# Shaping a nanobody against an FeS assembly SUF system protein

The starting design is a nanobody (VHH) that sits with all three of its CDR loops against an FeS assembly SUF system protein, on a surface made mostly of loops. The structures and binding effects described here are all computed, and none has been measured.

Target sequence: MDIKNKIIEEIRKIYDPELPVNIYELGLIYDIKVNGRKADIKMTLTTPNCPVAESLPKEVKEGAMQVEGIDDVNLELVWDPPWNKDMMSDAAKLELNL

Starting nanobody: DVQLVESGGGLVQPGGSLRLSCVASGFNIAYGGMGWVRQAPGKGLEWVSDITSAGITLYADSVKGRFAISRDNAKNTLYLQMNRLKPEDTAVYYCARHSYRRSRGGRREYIIAGQGTQVTVSS

This is the structural model for those sequences.
Amino acid sequence: MDIKNKIIEEIRKIYDPELPVNIYELGLIYDIKVNGRKADIKMTLTTPNCPVAESLPKEVKEGAMQVEGIDDVNLELVWDPPWNKDMMSDAAKLELNL
Amino acid sequence: DVQLVESGGGLVQPGGSLRLSCVASGFNIAYGGMGWVRQAPGKGLEWVSDITSAGITLYADSVKGRFAISRDNAKNTLYLQMNRLKPEDTAVYYCARHSYRRSRGGRREYIIAGQGTQVTVSS
Repeated sequence: MDIKNKIIEEIRKIYDPELPVNIYELGLIYDIKVNGRKADIKMTLTTPNCPVAESLPKEVKEGAMQVEGIDDVNLELVWDPPWNKDMMSDAAKLELNL
Repeated sequence: DVQLVESGGGLVQPGGSLRLSCVASGFNIAYGGMGWVRQAPGKGLEWVSDITSAGITLYADSVKGRFAISRDNAKNTLYLQMNRLKPEDTAVYYCARHSYRRSRGGRREYIIAGQGTQVTVSS
């Protein structure tokens, strides 16, 4: 399993505080780039008023830092494009019965 | 003083409709998950519906297509529109604020709940 997929597996352990879906399946991760031992992650939140706006990005960064082969993670919280429910995976939509 | 007060319950015939209201005080319902749970006589709590801060709505299979959750953030009020009611919907309905515990695989946890409003569906 390559390093990017290992990062994704760590992110799949992180759940949204309002939905029973991990944040990767929720569609909150917009981009993951790995260059050597550094990962650059772009992510968003379901709403700008999310009560975990500071803690959730920190959890993602810390989770990616657990991956063997990664010793630096840059996490960028972005708002464009705005998240919407169609960004969820088909599996997540099915599990939530949407 | 954090409080949730449900109203709108009553006696209704099968096939009828009711609209439940839940007025919150002491906190802003716009910033977190809100929902409805119910307890039929002699039974445990049954989850009914959730709404997220982003407006995503979820329903138990037993009510999907018949119930509609909504909220009015300006009035700090949560609603449950219940249509095509069945005798099996007879229960005390509780409004609740909830969160999913991330360390437990997303298990729903109720932080605050109201006193409940009785819904009785009987011919």

Numbering runs sequentially along each chain, with no antibody scheme. In the nanobody's CDR1, Y31 rests on target N49. In CDR2, T52 lies against target E18 and L19, S53 hydrogen-bonds to that same E18, A54 meets target T46, and I56 contacts target L19 and W83. Just beyond, L58 leans on target L19 and L96, and K64 hydrogen-bonds to target N97. In CDR3, Y100 lies along target residues 17 to 20 and shares a backbone hydrogen bond with target P17, while R102 rests on target Y15 and forms a salt bridge with target E59.

Every change is in the nanobody, and each mutant is compared with the template, the best design so far.

## The rim and CDR3

What happens when T57A and I111A trim side chains at the ends of CDR2 and CDR3? Computed binding stays about level, and the template is kept. Position 57 only grazes target L98 as either residue, and position 111 has no lasting contact before or after, so there seems little to lose.

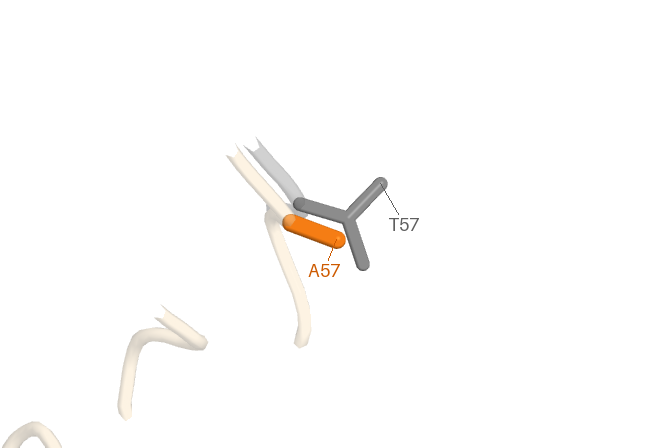
T57A, with no target residue near enough to draw; close-ups show old side chains in gray, new ones in orange and target residues in blue. Here and below, any dashes link polar atoms that lie close in one sampled model; the text counts only contacts that most of the models share.

How do Y100Q and R102K fare in CDR3? They are predicted to weaken binding. The mutant cannot be placed reliably, so its contacts are unknown. Glutamine lacks the ring that lay along target residues 17 to 20, and lysine keeps the charge but lacks arginine's flat end to set against target Y15. Either loss could matter.

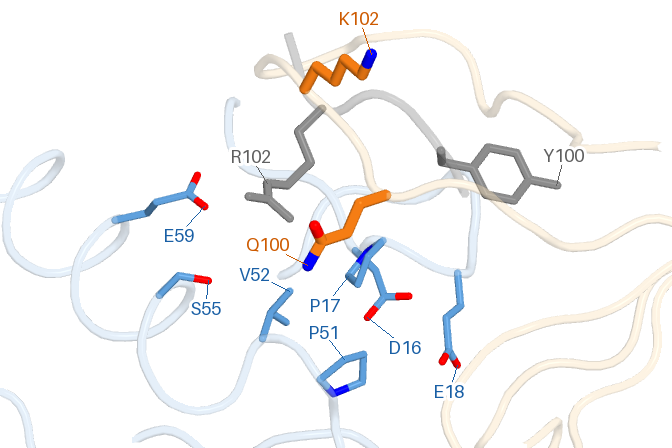
Y100Q and R102K laid onto the template's pose, near target P17, E18, V52 and E59.

What about H98K with R102S, in the same loop? Predicted binding is essentially unchanged, and neither change is kept. Serine gives up target Y15 and E59, but where histidine brushed target E18, K98 hydrogen-bonds to the backbone of target P17. Y100 trades its backbone bond and its contacts with target L19 and P20 for a hydrogen bond to target E18 and contacts with target P51 and V52. The gains may offset the losses.

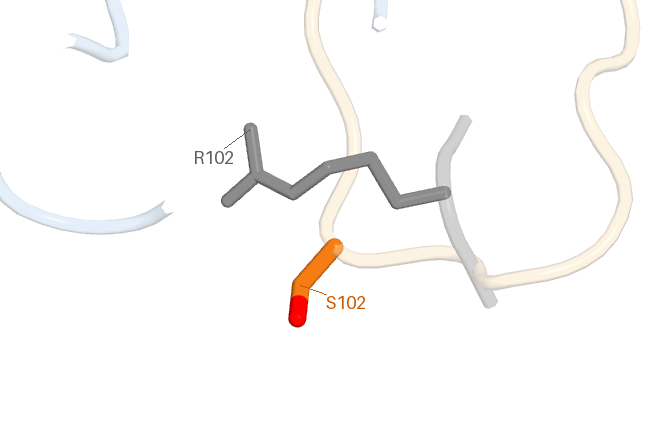
R102S, with the old binder laid onto the new pose and no target residue within drawing range.

## CDR1, CDR2 and the surface around target E18

What do Y31L and G33D do in CDR1? Computed binding goes down sharply, and no dependable pose emerges. Leucine replaces the ring that met target N49. The nanobody's G33 sat just at the edge of target E18, so aspartate plausibly brings both crowding and a repelling negative charge.

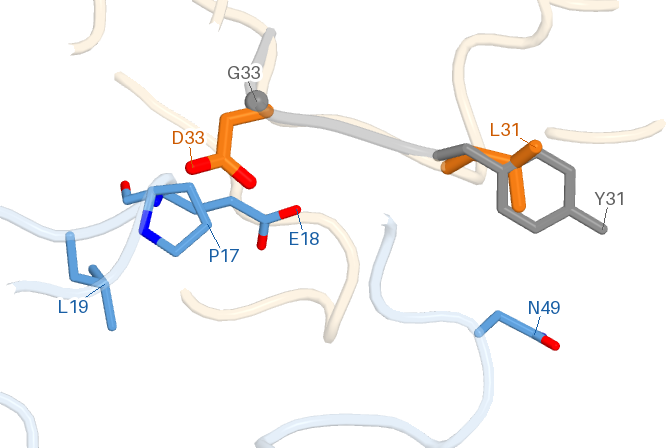
Y31L and G33D laid onto the template's pose, with target P17, E18, L19 and N49.

Suppose CDR2 takes two leucines, A54L and I56L? The pair is predicted to diminish binding, and the pose becomes uncertain. Leucine may be too large for alanine's place beside target T46, or its branching may suit target L19 and W83 less well than isoleucine's.

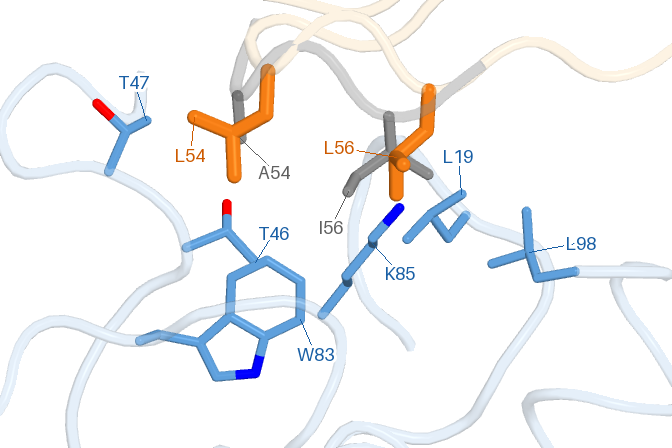
A54L and I56L beside target L19, T46, T47 and W83.

And S53K in CDR2 with R102W in CDR3? These are predicted to weaken binding greatly, leaving no trustworthy pose. Lysine might seem a natural partner for target E18, but it removes the short hydroxyl suited to hydrogen-bonding there. Tryptophan, meanwhile, cannot form the salt bridge to target E59.

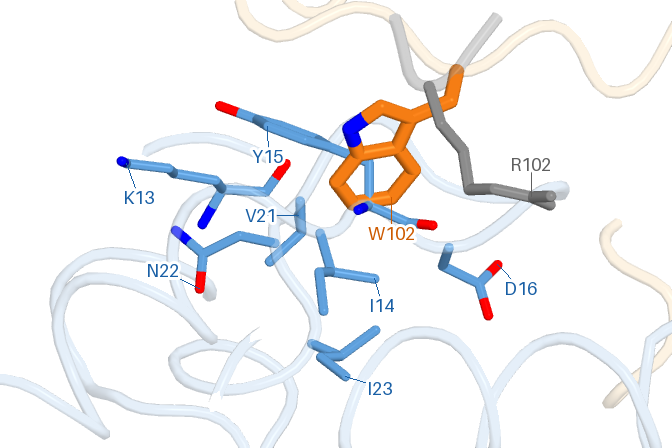
R102W laid onto the template's pose, near target I14, Y15 and D16.

## CDR3 and its neighbouring loops

What follows from E109I and I111A, toward the end of CDR3? Computed binding goes up sharply, and this mutant becomes the template. Neither position holds the target before or after. Elsewhere, R102 gains a hydrogen bond to the backbone of target Y15, R104 settles against that tyrosine, and L58 reaches target L98, while Y100 loses its packing against target P17. Replacing an acid with a hydrophobic residue may alter how the loop sits. I111A made no apparent difference alongside T57A, which hints at E109I, though that change is never tested alone.

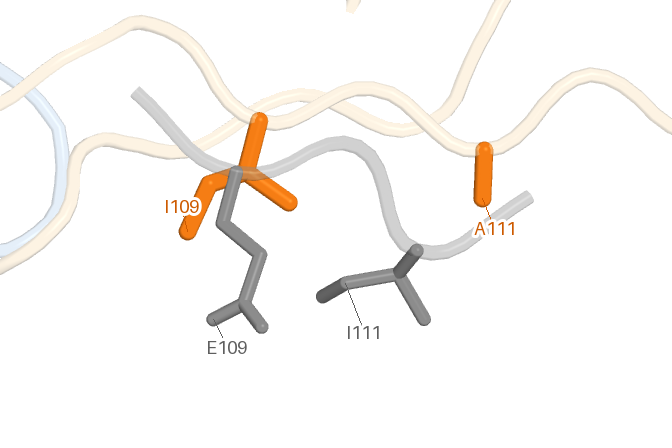
E109I and I111A, with no target residue close enough to show.

How does this template respond to Y31E and R102N? Computed binding falls steeply, and the pose shifts. Glutamate loses the tyrosine's contact with target N49. Asparagine, short and neutral, keeps none of arginine's contacts with target Y15, P17 and E59, and R104 also leaves target Y15. Y100 regains its packing against target P17, apparently too little to compensate.

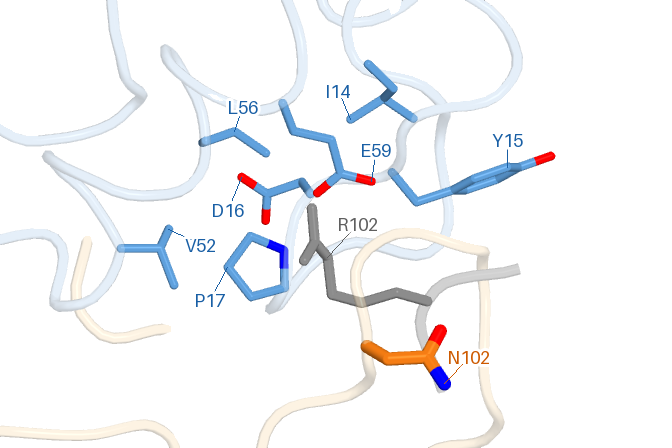
R102N with target Y15, P17, V52 and E59.

What if two positions each gain a methyl group, through G33A and S103T? The changes are predicted to diminish binding greatly. Alanine keeps the backbone hydrogen bond that G33 now makes to target E18 and adds packing there, while threonine loses serine's faint touch on target Y15. I56 picks up target L19 and Y100 target P17, but the contacts newly won by L58, R102 and R104 disappear. A methyl wedged against target E18 may nudge the whole interface.

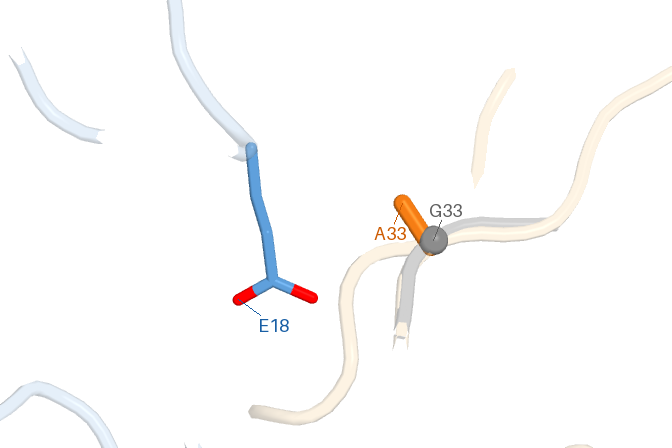
G33A next to target E18.

Where do the adjacent CDR3 changes S99R and Y100G lead? They are predicted to weaken binding severely, and the pose cannot be pinned down. Glycine removes the ring that covered target E18, L19 and P20, and may loosen the backbone that bonded to target P17. Arginine could also be too bulky where serine only skimmed that proline.

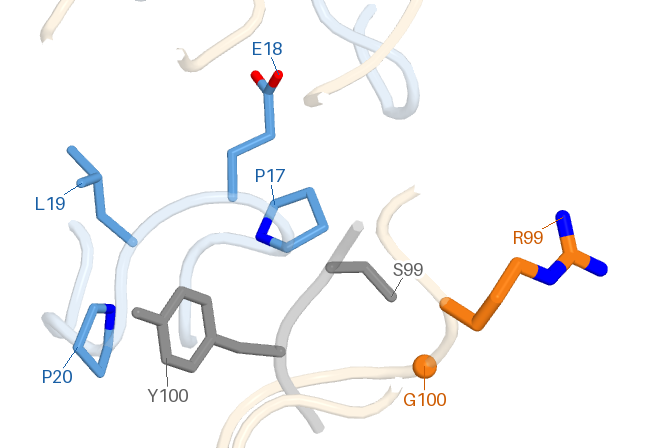
Y100G and S99R laid onto the template's pose, with target P17, E18, L19 and P20.

And if G33A comes with T52S in CDR2? Computed binding goes down a long way. A33 presses on target E18 without the backbone bond, and serine, lacking threonine's methyl, loses target L19. Despite some new packing elsewhere, L58 leaves target L98, R102 leaves target P17, and K64 loses its bond to the backbone of target N97. Both alanine mutants suggest that position 33 needs glycine, although neither isolates it.

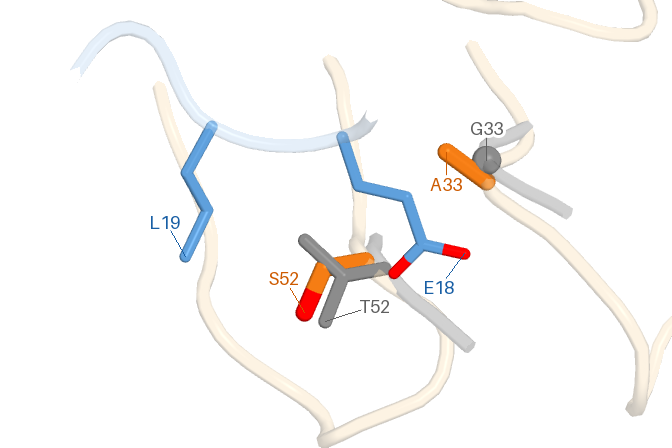
T52S and G33A beside target E18 and L19.

What comes of making CDR3 less positive with R101E and R107G? The pair is predicted to strengthen binding, and the mutant becomes the template. Neither position has a stable contact with the target before or after, so contacts do not explain the gain. Less repulsion within this arginine-rich loop is one possibility.

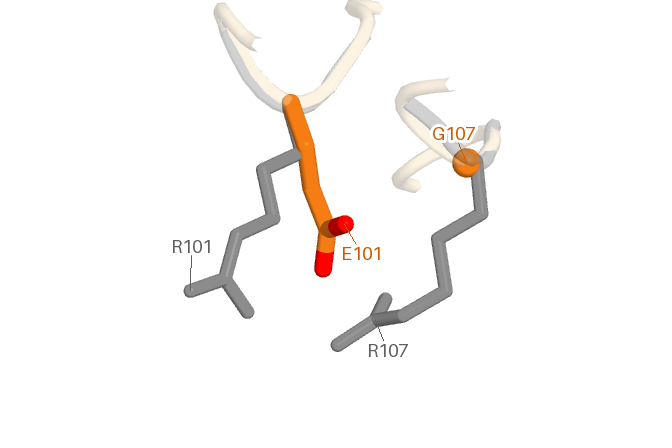
R101E and R107G, with no target residue near enough to appear.

## Around target W83, T46 and N49

How do I56Y in CDR2 and Y100K in CDR3 play out? Computed binding drops sharply, with no reliable pose. In this template I56 lies against target W83 and K85, where a tyrosine may not fit. At position 100, a flexible, charged lysine probably covers target L19 and P20 less well than the ring did.

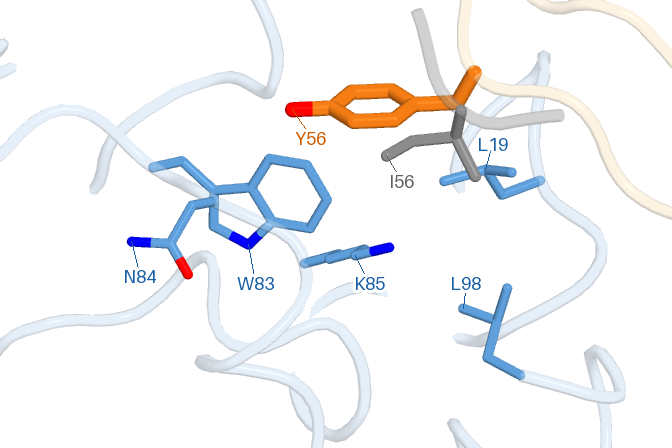
I56Y near target L19, W83, K85 and L98.

What if A54S adds a hydroxyl and S103V removes one? Together they are predicted to diminish binding greatly, and the pose is left in doubt. A54 sits against target T46 and T47, where a hydroxyl might be buried without a partner. Valine, branched like the threonine tried earlier, may disturb CDR3 where S103 brushed target Y15.

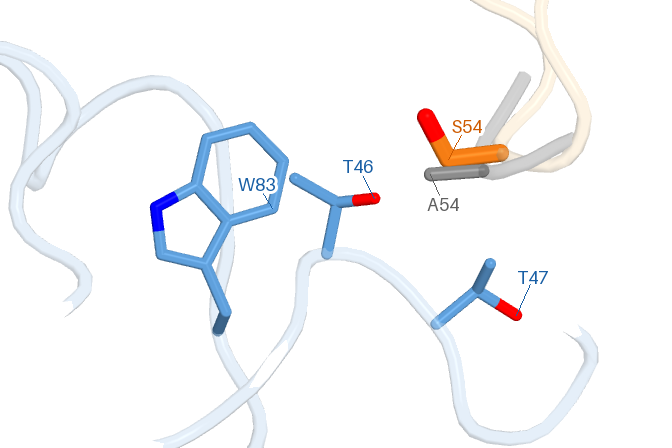
A54S with target T46, T47 and W83.

What about two neutral polar residues, through Y31S and R102Q? Computed binding goes down steeply. Serine only grazes target N49 and P51, glutamine retains none of arginine's contacts with target Y15, P17 and E59, and R104 slips off target Y15. As with Y31E and R102N, the smaller side chains seem unable to reach their partners.

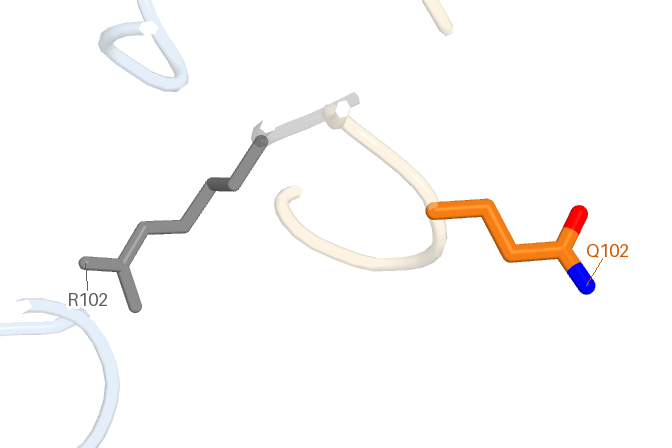
R102Q, with the old binder laid onto the new pose and no target residue close enough to draw.

And what does A30K in CDR1 do alongside T57A? The pair is predicted to boost binding, and the mutant becomes the template. The longer lysine rests against target N49, which alanine hardly reached, while position 57 still only skims target L98. The new contact makes A30K the likelier cause, though it is not tested alone.

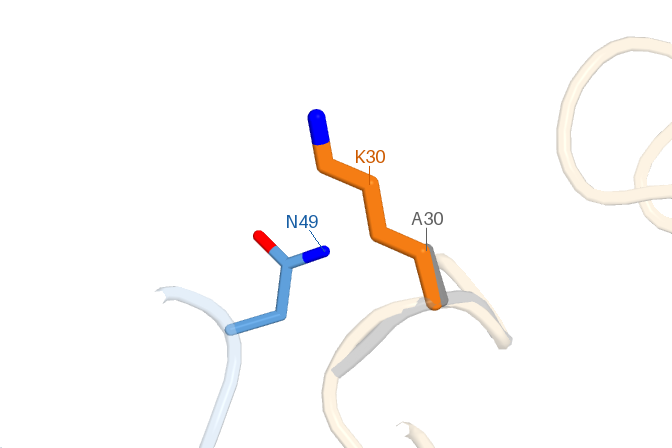
A30K beside target N49.

## The interface as a whole

This last template is the best design overall. It carries A30K, T57A, R101E, R107G, E109I and I111A, has a confidently modelled interface, and is predicted to bind far more strongly than the start.

Final nanobody: DVQLVESGGGLVQPGGSLRLSCVASGFNIKYGGMGWVRQAPGKGLEWVSDITSAGIALYADSVKGRFAISRDNAKNTLYLQMNRLKPEDTAVYYCARHSYERSRGGGRIYAIAGQGTQVTVSS

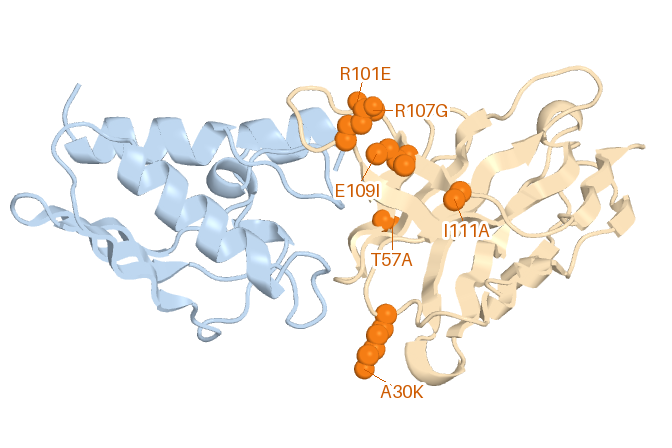
The final complex, with the target in pale blue, the nanobody in pale orange and the side chains that differ from the start as orange spheres.

So what does this target want from a binder? The predictions favor small residues around target E18, namely G33, T52 and S53, with the aromatic Y100 along target E18 to P20. They favor Y31 and the long K30 against target N49, a compact A54 at target T46 and T47, and hydrophobic I56 and L58 over target W83, L19, L96 and L98. The polar D61 and K64 hydrogen-bond to target N97. R102 spans target Y15 and E59, supported by R104, and its loss is tolerated only in the mutant that also carries H98K.

The predictions argue against enlarging positions 33, 53 and 54, removing the rings at 31 and 100, or branching position 103, although paired changes leave each one's share uncertain. They favor keeping the central contacts intact and varying the rim and the CDR3 positions that do not touch the target.